Our target was a DUF1499 domain-containing protein from Actinomycetes. The site on it was a patch of β-strands and adjoining loops, including the C-terminal tail, with hydrophobic side chains lying among polar and acidic ones.

The target sequence: MGFTASTTQAFQYSLPYEQVFNAAMSALQAVDKATLTGADINARFITFETPFSFTSYGERIVVGFIPNEQGVIVEVTCTTKGMPNLMQNGRNRKLIARFMDALSGLVQSTAVEVTAS

The binder was a nanobody of 120 residues, which started as: QVQLVESGGGMVQPGGSLRLSCAASGFTFSDSSFSWVRRAPGKGPEWVSYILGGSGATIYADSVKGRFTISRDNAKNTLYLQMNSLKPEDTALYYCARHYFDDNSFFTYWGQGTQVTVSS

Structure prediction before any mutation:
């Protein structure tokens, strides 16, 4: 069993949780060849994956939702299905960005990334 | 088994400081994200602060921003909340919460809580 590479980023929306969850179900369509693998609004997550291809073993994406006083934190984790390559971290970040750009477009609001500063 | 044990609560006068700890076991600490959540008497849970796994990026509720600092020590598997300039409205039972993912789900695990009482 080999090790996988994971990238996690978190984003704060100033919108109600259920609105963001529903938009995220549509936003995954912006990730090329993405397939929904799980969703539960009560358990507050969405999962989807990308297929094996010539350049990638594919990825699993888990979107977790953490409601707070400001709205909802969207925690997105992208994990390889197979052995990572040297460029895997960059690829994971690009997939997360594509999903997040679509989500922000659908809710007409820009999330604030949770960063160390 | 996943365990989260909070400590460091107590009674303090307004303007005082406390440092809460959350000792964690049974999982890979450095990969997990955490929150502090509090429950004041007669009120529902109120999110206080969040720290992201890996990078350690943080965010705070407006009511505590500038006064509270969430931090972690990965070598000791311990999450902290430094609370300065405490006010009576900070009186609550404080919980740490672990946010965790696997291939199919996202989970939140809770500790038992530690009491903070701020009064004259």
């Amino acid at each position: 069993m080999g090790f996988t590479a994971s990238t996690t980023q978190a984003f704060q929306y100033s919108l109600p949780y259920e609105q963001v969850f529903n938009a995220a179900m549509s936003a995954l369509q912006a990730v090329d060849k993405a397939t929904l693998t799980g969703a539960d609004i009560n358990a507050r997550f969405i999962t989807f994956e990308t297929p094996f291809s010539f350049t990638s073993y594919g990825e699993r994406i888990v979107v977790g939702f953490i409601p707070n006083e400001q709205g909802v934190i969207v925690e997105v984790t992208c994990t390889t299905k197979g052995m990572p390559n040297l460029m895997q971290n960059g690829r994971n970040r690009k997939l997360i960005a594509r999903f997040m750009d679509a989500l922000s477009g659908l809710v007409q609001s820009t999330a604030v990334e949770v960063t160390a500063s | 088994q996943v365990q989260l044990v909070e400590s460091g609560g107590g009674m303090v006068q307004p303007g005082g400081s406390l440092r809460l700890s959350c000792a964690a076991s049974g999982f890979t600490f450095s990969d997990s994200s955490f929150s502090w959540v509090r429950r004041a008497p007669g009120k529902g849970p109120e999110w206080v602060s969040y720290i992201l796994g890996g990078s350690g990026a943080t965010i705070y509720a407006d009511s505590v921003k500038g006064r509270f600092t969430i931090s972690r020590d990965n070598a000791k598997n311990t999450l902290y909340l430094q609370m300065n300039s405490l006010k009576p409205e900070d009186t609550a039972l404080y919980y740490c919460a672990r946010h965790y993912f696997d291939d199919n789900s996202f989970f939140t695990y809770w500790g038992q809580g530690t009491q903070v009482t701020v009064s004259s």

Every structure here was computed, and every verdict came from a prediction about the interface, with no affinity measured. Residue numbers run sequentially along each chain and follow no antibody scheme.

In the starting model, the nanobody's CDR2 lay against target residues including Ala10, Ile73 and Val114, while CDR3 covered Phe45, Val62 and Ile66. The binder's Ser33 and Tyr50 hydrogen-bonded to the target's Glu75. Each design added a mutation to the best sequence so far, which I'll call the incumbent, and was compared with it.

The first design carried D103G, in CDR3, and its predicted affinity was higher. Asp103 had rested against the target's Arg60, whereas glycine made no lasting contact. Nearby, the binder's Phe101 left Thr77 for Phe45 and Thr47 on the target, and its Phe106 traded contact with Phe45 for a backbone hydrogen bond to Ala43. Glycine's flexibility may have let the loop settle better. This design became the incumbent.

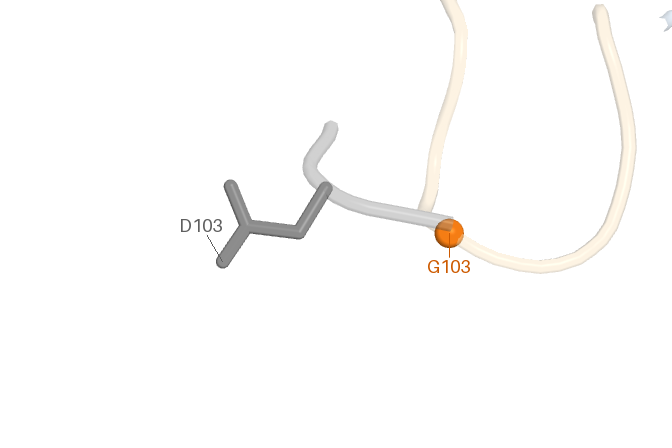
D103G, with the old binder laid onto the new pose, the old side chain gray and the new residue orange; target residues, blue in the close-ups, are too distant to appear here. Dashes in these pictures mark polar contacts in a single prediction; the discussion ignores those that don't recur across predictions.

Next came H99F, also in CDR3, which was predicted to bind far more weakly. His99 had leaned on the target's Ile66, and with phenylalanine the nanobody could not be placed reliably. A hydrophobic ring might seem a natural partner for isoleucine, but histidine's smaller size or polar nitrogens may have mattered more.

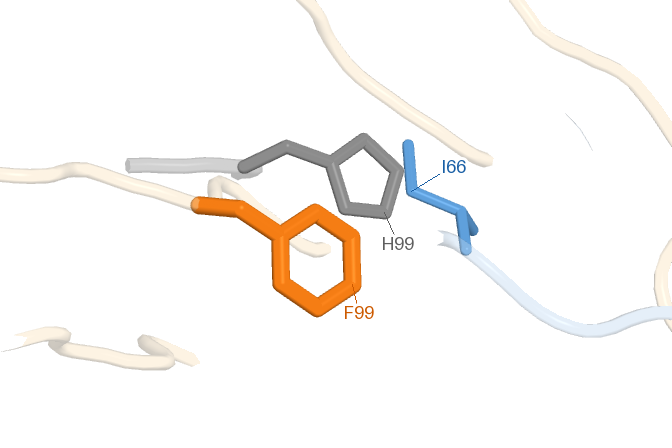
H99F laid onto the earlier design's pose, beside the target's Ile66.

With L52W, in CDR2, predicted affinity was much lower. Leu52 had sat against the target's Ala10, and the variant gave no trustworthy binding arrangement. My inference is that the broad indole of tryptophan needed more room than this strand surface offered.

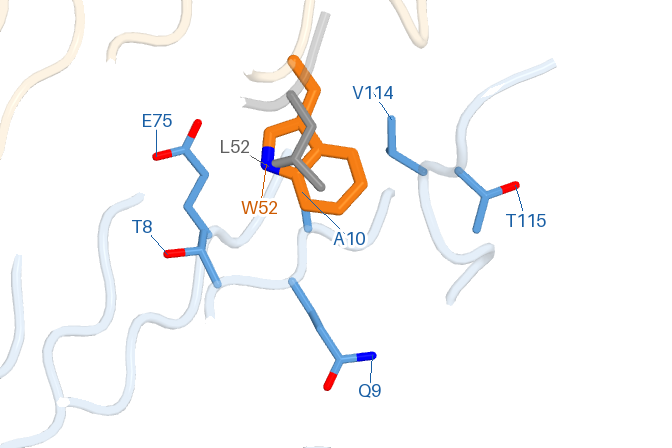
L52W with the target's Thr8, Gln9, Ala10, Glu75, Val114 and Thr115.

Further along CDR2, the I59N design was predicted to bind far more weakly. Ile59 had touched the target's Gln12 and Val114, while the asparagine variant's position on the target was uncertain. A polar amide was probably a poor substitute for hydrocarbon next to a valine.

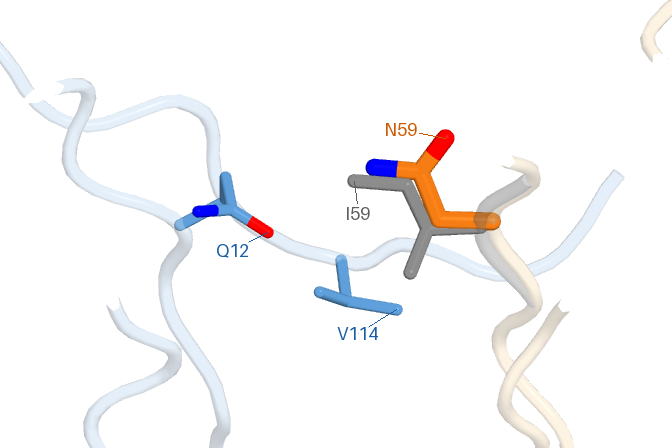
I59N superimposed on the earlier design's pose, with the target's Gln12 and Val114.

Back in CDR3, F101H left predicted affinity about the same. Phe101 had contacted the target's Phe45, Thr47 and Val62. Histidine kept Val62 and hydrogen-bonded to Thr77, while the binder's Ser105 and Phe106 took over Phe45, and Phe106 lost some other contacts. The gains and losses apparently balanced, and the incumbent stayed.

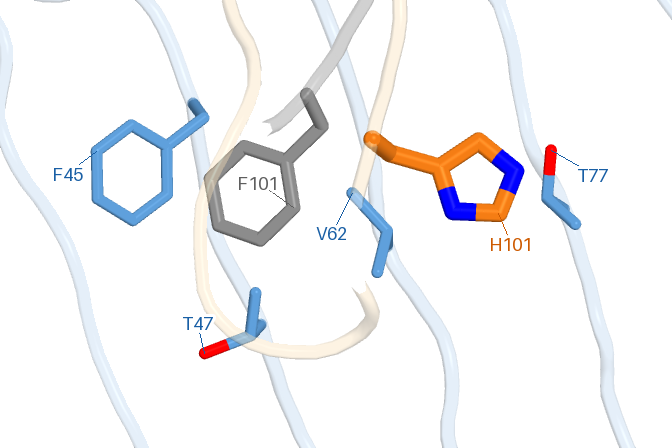
F101H among the target's Phe45, Thr47, Val62 and Thr77.

The design with S105G, in the same loop, was predicted to bind more tightly. Serine and glycine both only grazed the target's Ala43 and Phe45, so local contacts did not explain it. Elsewhere, the binder's Trp47 gained a backbone hydrogen bond to the target's Glu69, and its Leu52 reached Thr8 and Gln9. Perhaps a more pliable CDR3 let the whole nanobody adjust its seat. The mutation was carried forward alongside D103G.

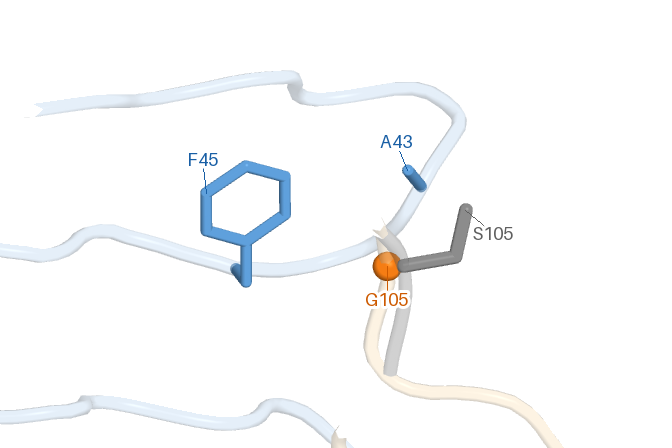
S105G next to the target's Ala43 and Phe45.

Then came F101M in CDR3, and predicted affinity was far lower. Methionine kept the target's Val62 but exchanged Phe45 and Thr47 for Glu75 and Thr77. The contacts that Trp47 and Leu52 had just gained disappeared, although binder residues 59 to 61 made new ones. Since histidine had been tolerated here, a flat aromatic ring seemed to matter more than hydrophobicity alone.

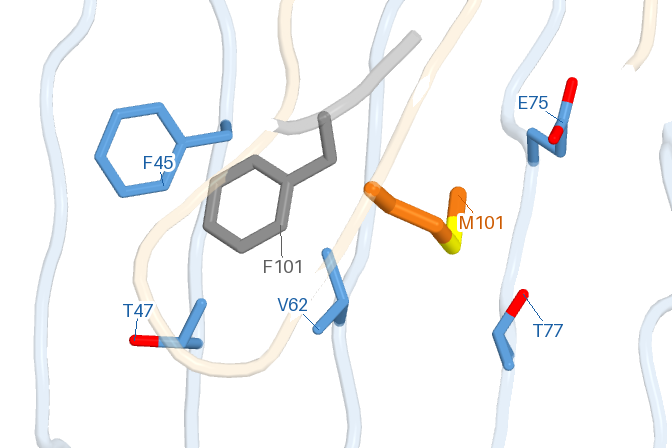
F101M with the target's Phe45, Thr47, Val62, Glu75 and Thr77.

For T58H, in CDR2, predicted affinity was higher. Thr58 had formed a main-chain hydrogen bond with the backbone of the target's Thr115. Histidine preserved that bond and also lay against Ala116, though the binder's Leu52 lost touch with Ala10. The ring plausibly helped by covering more of the target's tail. His58 joined the two glycines in the incumbent.

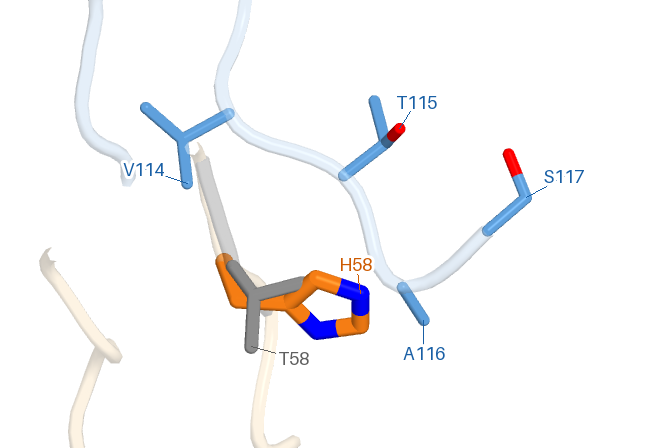
T58H alongside the target's Val114, Thr115, Ala116 and Ser117.

Another CDR2 mutation, G53S, made little difference to predicted affinity. Gly53 had no persistent partner on the target, and serine merely brushed Thr8. A small side chain at this edge seemed to add little and cost little, and it was not kept.

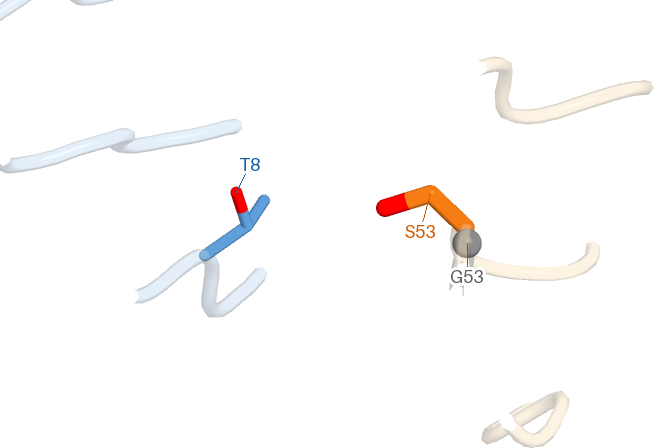
G53S near the target's Thr8.

The next design, F106W in CDR3, was predicted to bind more weakly. Phe106 had covered the target's Gly64, Phe65, Ile66 and Glu75, with its backbone bonded to that of Ala43. Tryptophan reached Arg44 and Phe45 but gave up Phe65 and the hydrogen bond. A target glycine leaves room for a ring to lie close to a strand, and the larger ring may have fitted there only by displacing the binder's backbone.

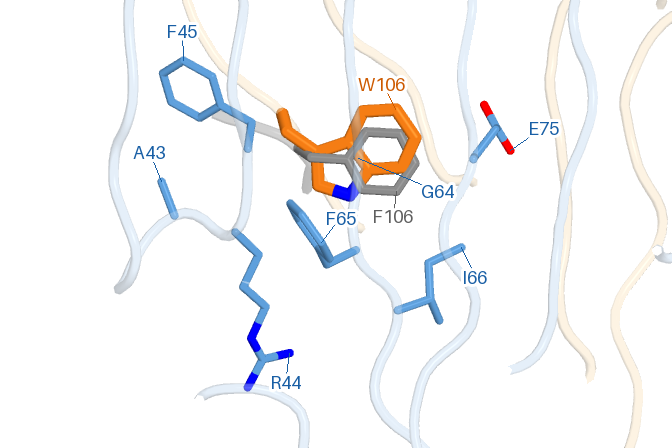
F106W with the target's Ala43, Arg44, Phe45, Gly64, Phe65, Ile66 and Glu75.

With N104S, also in CDR3, the nanobody was predicted to bind about as tightly as before. Asparagine and serine each made only glancing contact with the target's Ala43 and Phe45, consistent with a position that contributed little directly. The incumbent retained Asn104.

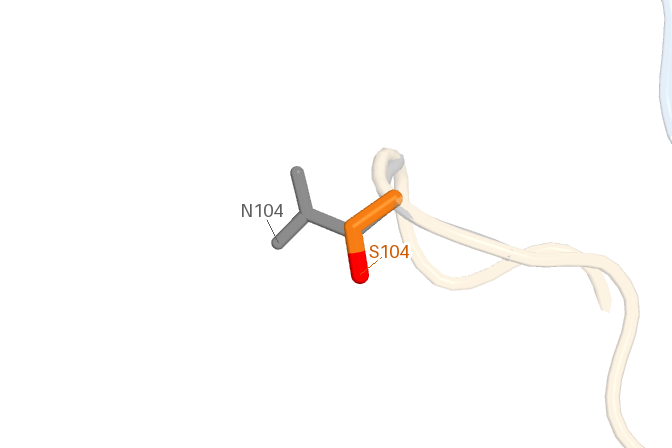
N104S, with no target residue near enough to be drawn.

In CDR2, Y50V gave a much lower predicted affinity. Tyr50 had spanned the target's Ala10, Ile66, Ile73 and Val114 while hydrogen-bonding to Glu75, and with valine no dependable complex emerged. Valine has neither the reach of the ring nor its hydroxyl, and either loss could have contributed.

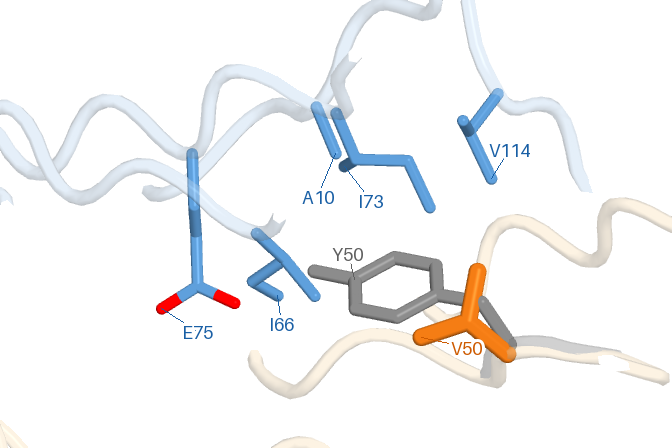
Y50V laid onto the earlier design's pose, with the target's Ala10, Ile66, Ile73, Glu75 and Val114.

The I59V design, in the same loop, was predicted to bind more weakly. Valine, one carbon smaller than isoleucine, still met the target's Val114 but no longer reached Gln12. Together with the larger penalty for asparagine, this suggested that the position needed both hydrophobic character and sufficient length.

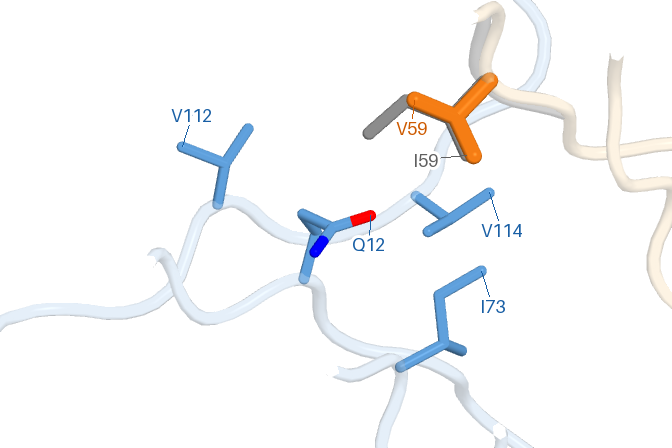
I59V with the target's Gln12, Ile73, Val112 and Val114.

When CDR3 received G105D, predicted affinity was lower. Glycine had only skimmed the target's Ala43 and Phe45. Aspartate made fuller contact with Ala43, but the binder's Leu52 and Phe106 both came away from the target's Glu75. Glycine had now outranked both serine and aspartate, possibly because a side chain here restricted the shape of the loop.

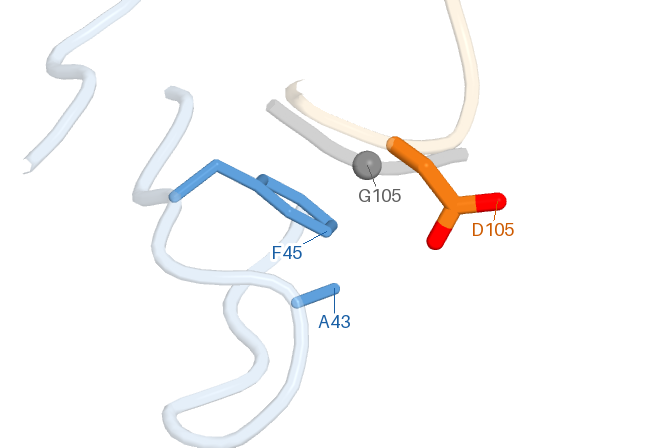
G105D beside the target's Ala43 and Phe45.

Next was A57L in CDR2, predicted to bind far more weakly. Ala57 had nestled against the target's Val114 and Thr115, and leucine kept both and added Ala116. The contacts alone therefore did not account for the drop. One possibility is that extra bulk strained the close approach to the tail, where the neighbouring binder residue, His58, made its backbone bond.

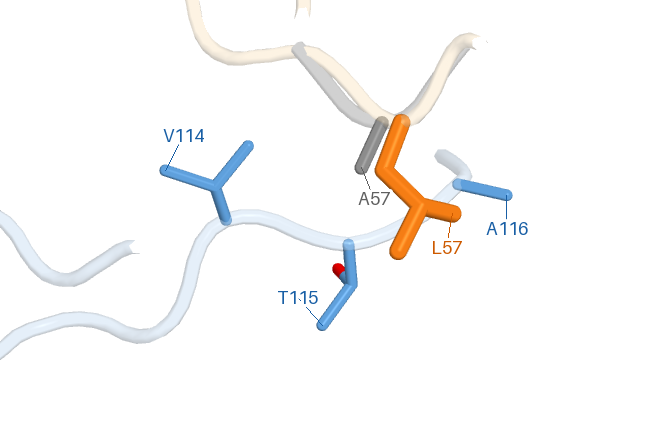
A57L against the target's Val114, Thr115 and Ala116.

The CDR3 mutation H99F then appeared on an incumbent that now included Gly105 and His58, and predicted affinity was again far lower. Histidine had still been touching the target's Ile66, and phenylalanine again left the binding geometry uncertain. The preference for histidine thus held in both backgrounds.

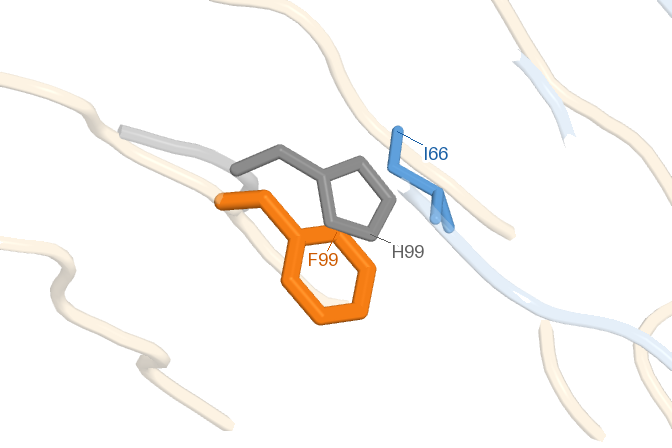
H99F superimposed on the earlier design's pose, with the target's Ile66.

With Y50M in CDR2, the design was predicted to bind much more weakly. Methionine held on to the target's Ile66 and Ile73 but lost Ala10, Val114 and the hydrogen bond to Glu75. The binder's Leu52 also shifted from the target's Thr8 to Ala10. As with valine, a nonpolar side chain apparently could not replace a broad ring with a polar tip.

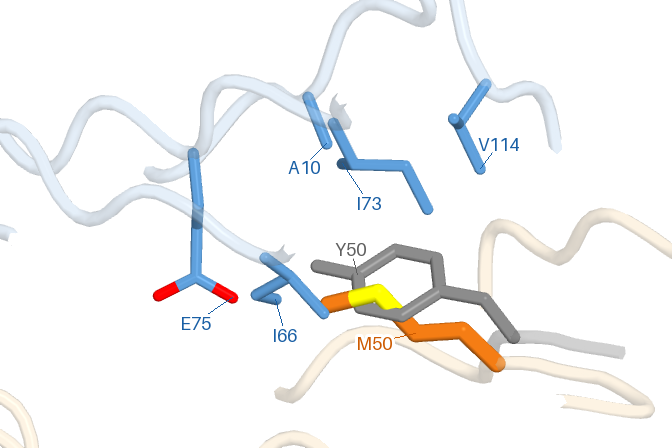
Y50M among the target's Ala10, Ile66, Ile73, Glu75 and Val114.

That left the design carrying D103G, S105G and T58H as the best of the series. It was predicted to bind far more tightly than the start, and its interface was modelled with confidence.

Its sequence was: QVQLVESGGGMVQPGGSLRLSCAASGFTFSDSSFSWVRRAPGKGPEWVSYILGGSGAHIYADSVKGRFTISRDNAKNTLYLQMNSLKPEDTALYYCARHYFDGNGFFTYWGQGTQVTVSS

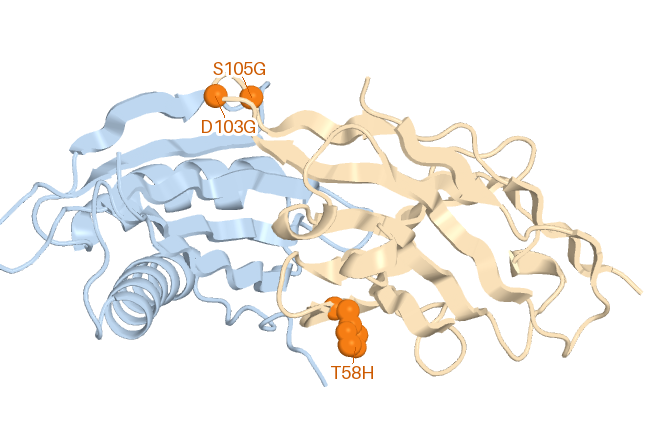
The whole final complex, with the target pale blue, the binder pale orange and the changes from the start, T58H, D103G and S105G, as orange spheres.

So what did this target want from a binder? In CDR2, the predictions favored tyrosine at position 50, covering the hydrophobic patch and joining the binder's Ser33 in hydrogen-bonding to the target's Glu75. Along the target's tail, they favored a small alanine at binder position 57, a histidine at 58 that added contact while keeping the backbone bond, and an isoleucine at 59 long enough to bridge the target's Gln12 and Val114.

In CDR3, they favored histidine at 99, an aromatic ring at 101, where phenylalanine and histidine ranked alike, and phenylalanine at 106 over the target's Gly64. Glycine was preferred at 103 and 105, probably because it helped those rings settle. Binder positions 53 and 104 accepted serine without benefit.

The predictions argued against extra bulk at binder positions 52, 57 and 106, phenylalanine at 99, aspartate at 105, a shorter or polar side chain at 59, and loss of the ring at 50 or 101. Overall, they favored closely fitted rings on the strands, a snug approach to the tail, and glycines in the loop between the CDR3 rings.